Refining a nanobody against ribonuclease VapC

The starting design is a 121-residue nanobody modelled against ribonuclease VapC from the Terrabacteria group, where it sits across a mostly helical surface. All structures and binding effects described here are inferred by computation, and none has been observed experimentally.

Target sequence: MVVDTSALVAILKAEAEAAALLHCLGESRNSTIAMPTLLEVQMVMVSQVGDAGLVDLELLLSRAEIRPLAFDANHLRWALHGWHYYGKGRHRAGLNFGDCFSYGLAMALDRPLLFKGDDFSQTDVKVAVF

Starting nanobody: QVQLVESGGGLVQAGGSLRLSCAASGFTDDIFYMHWYRQAPGKEREWVAAISGGLGGTHYADSVKGRFTISRDNAKNTVYLQMNSLKPEDTAVYYCNVLILRPGKQIDDYWGQGTQVTVSA

Folding the sequences together gives this model.
């Protein structure tokens, strides 16, 4: 399962979906996150709650066994595909720059994407149900 | 081992206030999320409010924003729900829930027995 920024932020900020998202992560065998996506989560947490938010993020990654993956050329081809067909200003799904990394990794690995919101559900990505 | 005991429910007139407590025992200091849920008769259980075990972030359902406040006392290992400006629609059994994320992707999910809140017109 590939994890998007929106899922981790919802967990870290105790949003309504946090419990369901945590249970989904606990049941997954191979949870992964693209390294650029991890940077986005780090930036969001620092901006909203300060450097202490990085400590909570590291604990979540460790205990949920979410493995950060280097973003390679194959992931990049899929990320470009995501922008080309589903990108903001090109499709109603409106994938932004950050979304393309999550989309690209999920498509390249042929694995479900865990996310919150509507953007990715309007694409051809496999959806992790929570 | 882990036990959650809710208290503070009761009967109150509309516009009144109640404070619910959830006393926790058998926990370590690494409680990750504490929640309040409620269930009205004939309805599905709904989420009301949450507080993070870490940075103390709070979040509320739209139906209770501005009226309810979640807080915690770490010394007593207790979570509170201050409910103000109560409405008949707030009538429900209120449940405390704790999610603990343990090493090895183990997620422990604990529920209290619930406390009844009844708001009369």
């Amino acid at each position: 399962m590939v994890v998007d920024t929106s899922a981790l932020v919802a967990i870290l900020k105790a949003e309504a979906e946090a419990a369901a998202l945590l249970h989904c992560l606990g049941e997954s065998r191979n949870s992964t996150i693209a390294m650029p996506t991890l940077l986005e989560v780090q930036m969001v947490m620092v901006s909203q709650v300060g450097d202490a938010g990085l400590v909570d993020l590291e604990l979540l990654l460790s205990r949920a066994e979410i493995r950060p993956l280097a973003f390679d050329a194959n992931h990049l081809r899929w990320a470009l595909h995501g922008w080309h067909y589903y990108g903001k200003g090109r499709h109603r799904a409106g994938l932004n720059f950050g979304d393309c990394f999550s989309y690209g990794l999920a498509m390249a690995l042929d694995r479900p994407l865990l996310f919150k919101g509507d953007d990715f559900s309007q694409t051809d990505v496999k959806v992790a149900v929570f | 081992q882990v036990q959650l005991v809710e208290s503070g429910g009761g009967l109150v007139q509309a516009g009144g206030s109640l404070r619910l407590s959830c006393a926790a025992s058998g926990f370590t200091d690494d409680i990750f999320y504490m929640h309040w849920y409620r269930q009205a008769p004939g309805k599905e259980r709904e989420w009301v409010a949450a507080i993070s075990g870490g940075l103390g972030g709070t979040h509320y359902a739209d139906s209770v924003k501005g009226r309810f406040t979640i807080s915690r006392d770490n010394a007593k290992n207790t979570v509170y729900l201050q409910m103000n400006s109560l409405k008949p629609e707030d009538t429900a059994v209120y449940y405390c829930n704790v999610l603990i994320l343990r090493p090895g992707k183990q997620i422990d999910d604990y529920w209290g027995q619930g406390t009844q809140v009844t708001v009369s017109a």

Residues are numbered sequentially along each chain, without an antibody numbering scheme. In CDR1, D30 forms a salt bridge with target R63, and Y33 lies against target I11, A14 and L22. CDR2 reaches the target's 14–15 loop and 49–56 stretch, while CDR3 covers the target's 19–28 and 60–65 regions. Every mutation is in the nanobody, and each variant is built on, and compared with, the best design so far.

The first variant is H59F/K105W. H59 in CDR2 rests on target E15. K105 in CDR3 hydrogen-bonds to the backbone of target S28, pairs backbone to backbone with R63, and touches A64 and E65. Predicted binding is greatly reduced, and the starting design stays. No reliable pose emerges, but both old residues sit by glutamates, which may suit polar side chains better than greasy rings.

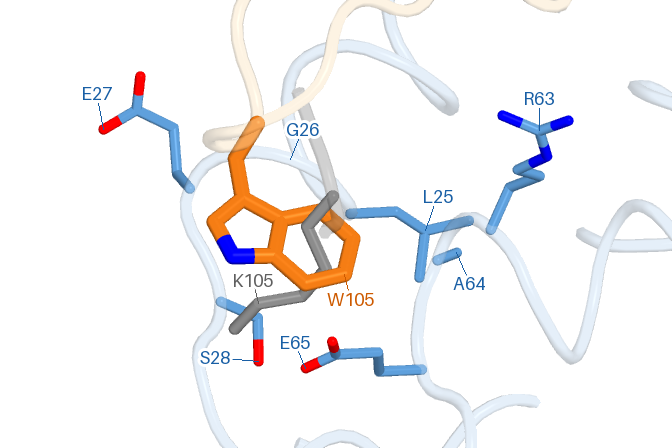
K105W near target S28, R63, A64 and E65, with the old side chain gray, the new one orange and target residues blue. Only one of the repeated predictions is pictured each time, with dashes for its possible hydrogen bonds; some don't hold up in repeat predictions, and the text doesn't count them.

Y33R/I51V changes the tyrosine that covers target I11, A14 and L22 and hydrogen-bonds to the I11 backbone, along with a CDR2 isoleucine that only grazes A14. The modelled interaction gets weaker, and the variant is dropped. Its placement is uncertain, though a charged arginine is plausibly a poor partner for that nonpolar patch.

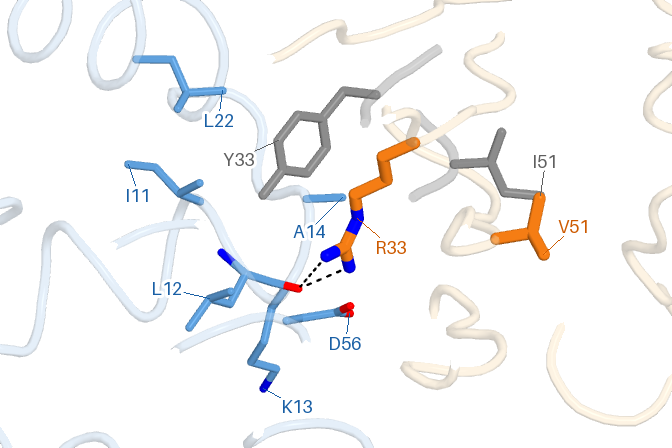
Y33R/I51V with target I11, L12, K13, A14, L22 and D56.

L101N/I107Y alters CDR3, where L101 leans on target L60 and R63, making a backbone hydrogen bond to the latter, and I107 lies on L22 and H23. Predicted binding falls sharply, so neither mutation is kept. There is no dependable pose to inspect. Asparagine may give up hydrophobic contact, or tyrosine may be too large.

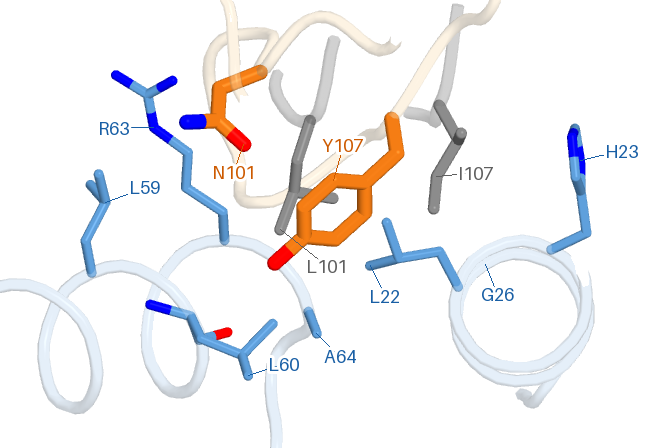
L101N/I107Y, overlaid on the earlier pose, near target L22, H23, L60 and R63.

L55S/I107V shrinks two side chains. L55 in CDR2 spreads over target V49, A52, G53 and D56, and I107 touches L22 and H23. The modelled interaction gets stronger, making this the best design so far. S55 keeps the A52 contact and hydrogen-bonds to target D56 through both side chain and backbone, while V107 keeps the isoleucine's partners. The new bonds may help, but the pose also shifts, rearranging contacts at nanobody F32, Y33 and W47, so the credit cannot be assigned.

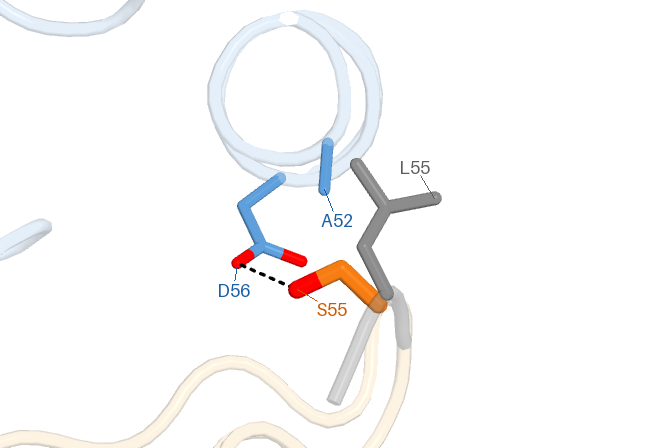
L55S beside target A52 and D56, with the two binders superimposed.

In D30E/S52G/L99F, the starting points are D30's salt bridge to target R63, a hydrogen bond from S52 in CDR2 to target D56, and the contact of L99 in CDR3 with target A19 and L22. Predicted binding is much reduced, and the variant is set aside without a credible pose. A longer acid, a missing hydroxyl or a bulky ring could each be responsible.

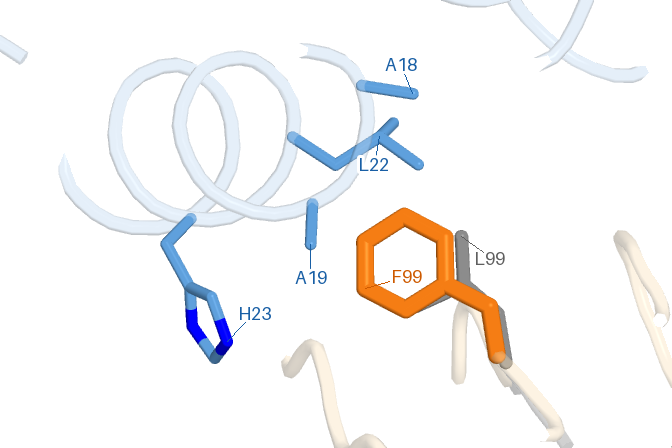
L99F near target A18, A19, L22 and H23.

S52R/V107P replaces the serine bonded to target D56 and the valine on L22 and H23. The modelled interaction becomes far weaker, and the pair is discarded. The model finds no convincing placement. Arginine could in principle pair with the aspartate but may lack room, and proline may distort CDR3.

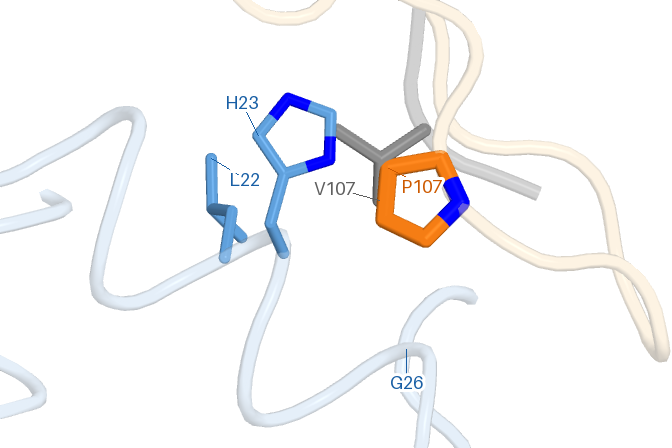
V107P near target L22, H23 and G26.

Next comes I31M/K105R. I31 in CDR1 has no consistent target contact, while K105 bonds to the backbones of target S28 and R63 and touches G26, A64 and E65. Predicted binding is improved, and both mutations carry forward. In a shifted pose, M31 reaches target L59 and L60. R105 retains the lysine's bonds, adds one to the backbone of target G26 and forms a salt bridge with E65, despite the like charge of target R29 nearby. Added hydrophobic contact and arginine's broader hydrogen bonding may both contribute.

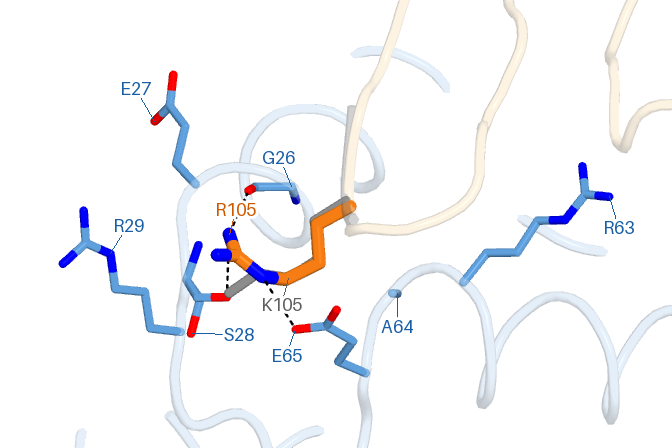
K105R among target G26, S28, R29, R63 and E65.

Y33F/V107Q takes the hydroxyl off Y33, now resting on target I11 and A14, and puts an amide in place of the valine on L22 and H23. The modelled interaction weakens greatly, and the variant is not kept. F33 touches target I11, L12 and A14, and Q107 keeps the valine's partners. The contacts do not explain the loss, although glutamine may sit poorly on a leucine.

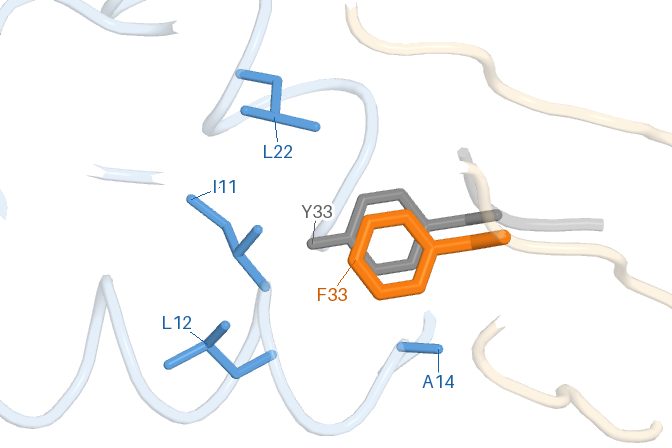
Y33F with target I11, L12, A14 and L22.

Y33F/L99F pairs the same tyrosine mutation with a change to the leucine on target A19 and L22. Predicted binding is reduced, leaving the best design so far in place. F33 touches target I11, A14 and L22, but F99 holds only A19. Both variants containing F99 lose ground, as do both containing F33, so either may be unfavorable.

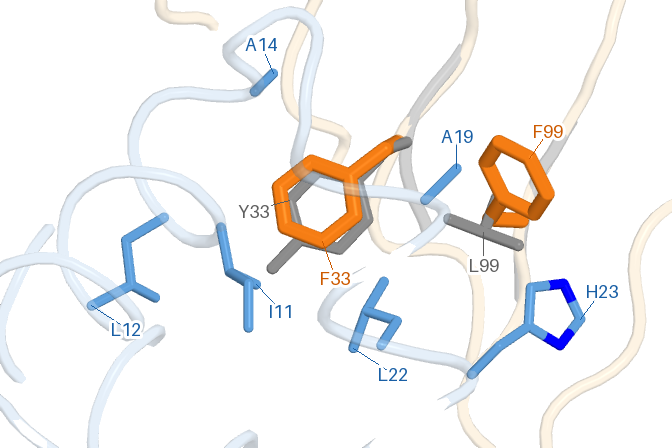
Y33F/L99F near target I11, A14, A19 and L22.

G54M/R102I involves two residues at the margins: G54 in CDR2 brushes target D56, and R102 in CDR3 brushes R63. Predicted binding drops steeply, and the pair is rejected. No trustworthy pose is available, but glycine permits backbone shapes that other residues resist, and the loop may need one here.

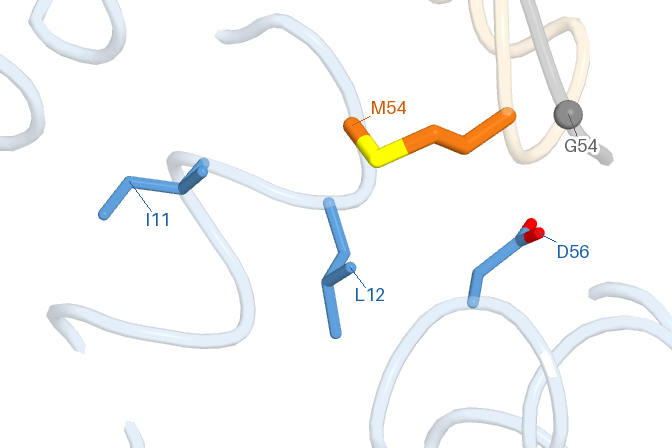
G54M near target I11, L12 and D56.

M31L/S55L changes the methionine on target L59 and L60 and the serine bonded to D56. Predicted binding is essentially unchanged, so M31 and S55 remain. L31 touches the same leucines. L55 loses the side-chain hydrogen bond, keeps the backbone one and covers target L12, V49, A52, G53 and D56. Wider packing may offset the lost bond.

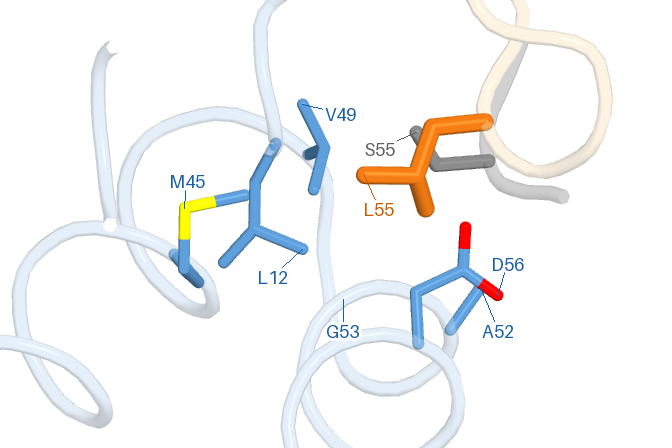
S55L with target L12, V49, A52, G53 and D56.

S52D is a single mutation of a serine that now only skims target L12 and D56. The modelled interaction gets much weaker, and aspartate is not retained. Although the pose is unresolved, the loss belongs to this mutation alone. A negative charge between a leucine and another aspartate probably suffers both burial and repulsion.

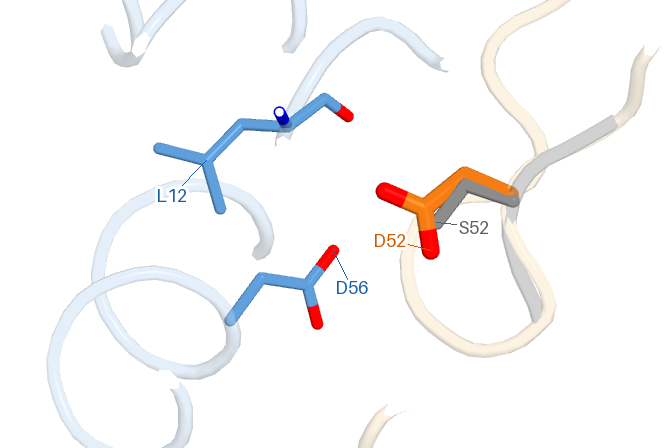
S52D, overlaid on the earlier pose, beside target L12 and D56.

G53S/R102Y changes a CDR2 glycine with no regular target contact and the arginine at the edge of target R63. Predicted binding is greatly improved, and this becomes the best design so far. Neither new residue adds a contact, but Y33 regains its bond to the backbone of target I11, and H59 now touches target A14. The effect may be indirect: serine could steady CDR2, or losing the arginine could ease repulsion from R63.

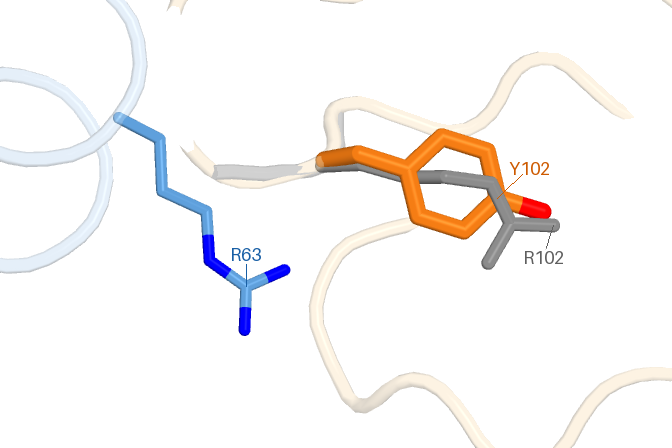
R102Y beside target R63.

In G57A/D109N, the CDR2 glycine just reaches target A14, and the CDR3 aspartate hydrogen-bonds to target H23. The modelled interaction is far weaker, and the variant is abandoned. A57 lightly brushes target L12, K13 and V49, and N109 no longer bonds to H23. Contacts from H59 to target A14 and from L99 to target H23 also vanish. Losing the aspartate's bond is a plausible cause.

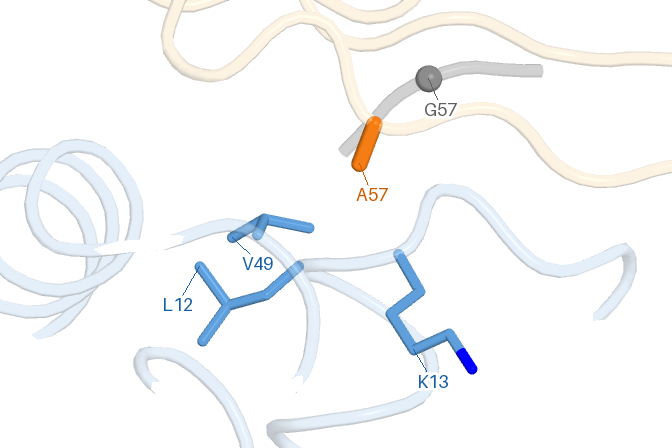
G57A near target L12, K13 and V49.

G54D/R105Q replaces the glycine beside target D56 and the arginine that ties together target G26, S28 and E65. Predicted binding is heavily reduced, and both old residues stay. With no settled pose, the reasons are tentative: D54 could repel D56 or strain the loop, and glutamine cannot form the salt bridge.

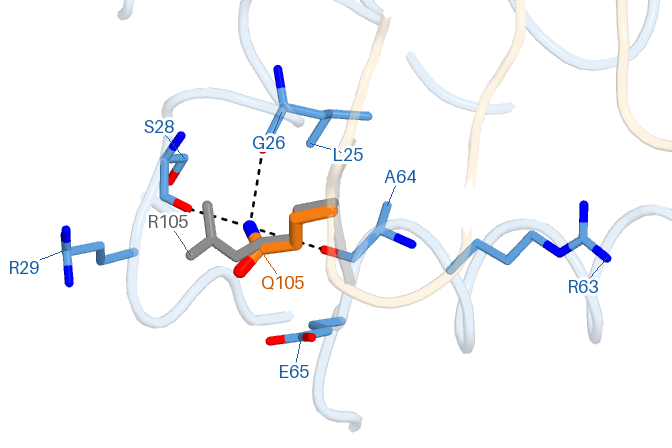
R105Q near target G26, S28, R29, R63 and E65.

Y33W enlarges the ring that lies on target I11, A14 and L22 and bonds to the I11 backbone. The modelled interaction gets stronger, and tryptophan carries forward. W33 has the same partners and the same hydrogen bond. The gain is this mutation's alone, perhaps because the indole covers the patch more fully while still offering a donor, which phenylalanine lacks.

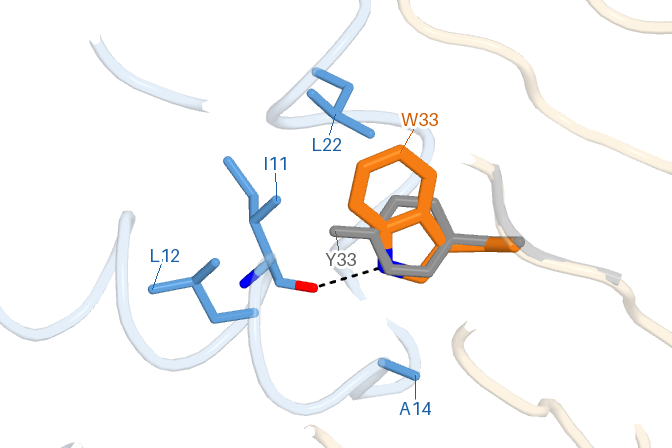
Y33W with target I11, L12, A14 and L22.

S52L/G57A/L99V starts from S52 grazing target L12 and A14, G57 grazing A14, and L99 lying on A19, L22 and H23. Predicted binding is improved, and all three mutations are adopted. L52 settles against target L12 and D56, A57 meets K13, and V99 retains only light contact with A19 and L22. Better filling of the space under CDR2 may explain the gain. The presence of A57 here also points to D109N as the likelier cause of the earlier loss.

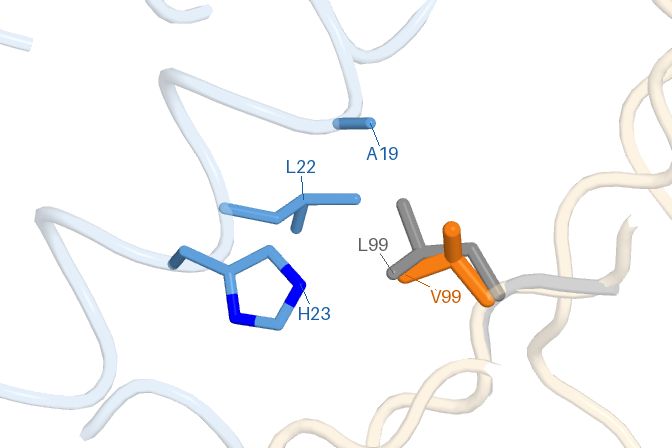
L99V near target A19, L22 and H23.

A57V/Y102L changes the alanine on target K13 and the tyrosine at the fringe of R63. Predicted binding stays about level, and the variant is not adopted. V57 adds contact with target V49, L102 remains peripheral, and a salt bridge from nanobody D29 to target R63 is lost. These changes may cancel out.

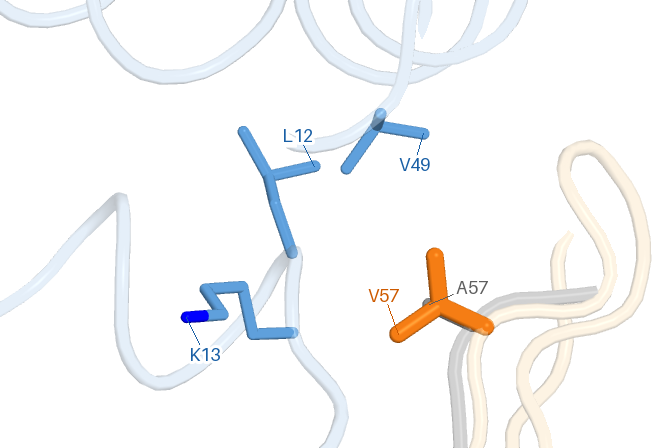
A57V with target L12, K13 and V49.

The best design overall carries I31M/Y33W/S52L/G53S/L55S/G57A/L99V/R102Y/K105R/I107V. Its interface is confidently modelled, and its predicted binding is far better than that of the starting design.

Final nanobody: QVQLVESGGGLVQAGGSLRLSCAASGFTDDMFWMHWYRQAPGKEREWVAAILSGSGATHYADSVKGRFTISRDNAKNTVYLQMNSLKPEDTAVYYCNVVILYPGRQVDDYWGQGTQVTVSA

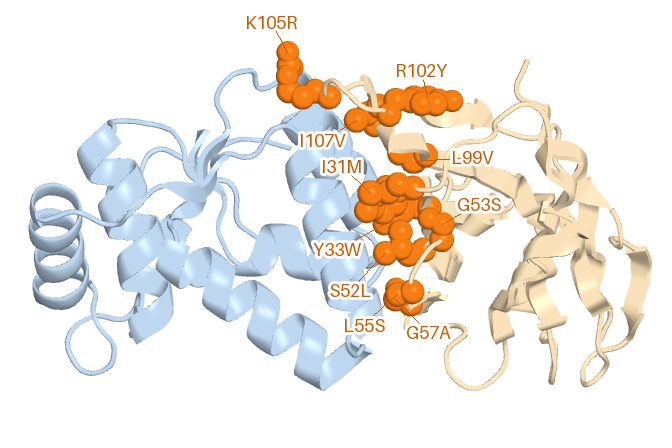
The final complex, with the target pale blue, the nanobody pale orange and side chains that differ from the start as orange spheres.

The predictions favor a large aromatic hydrogen-bond donor at nanobody position 33, covering target I11, A14 and L22. They also favor aliphatic side chains at 31 and 101 against target L59 and L60, leucine at 52 against L12, and compact valine at 107 against L22 and H23. Polar anchors surround these contacts: nanobody D29 and D30 pair with target R63, R105 engages the target's G26 and S28 backbone and E65, and D109 bonds to target H23. Position 55 appears to accept serine or leucine, and 102 tyrosine or leucine.

The clearest thing to avoid is aspartate at 52, next to target D56. The predictions also lean against replacing G54 or D109, losing the positive charge at 105, putting arginine or phenylalanine at 33 or phenylalanine at 99, and using tyrosine, proline or glutamine at 107. Those warnings are less certain, because each comes from mutations made in combination.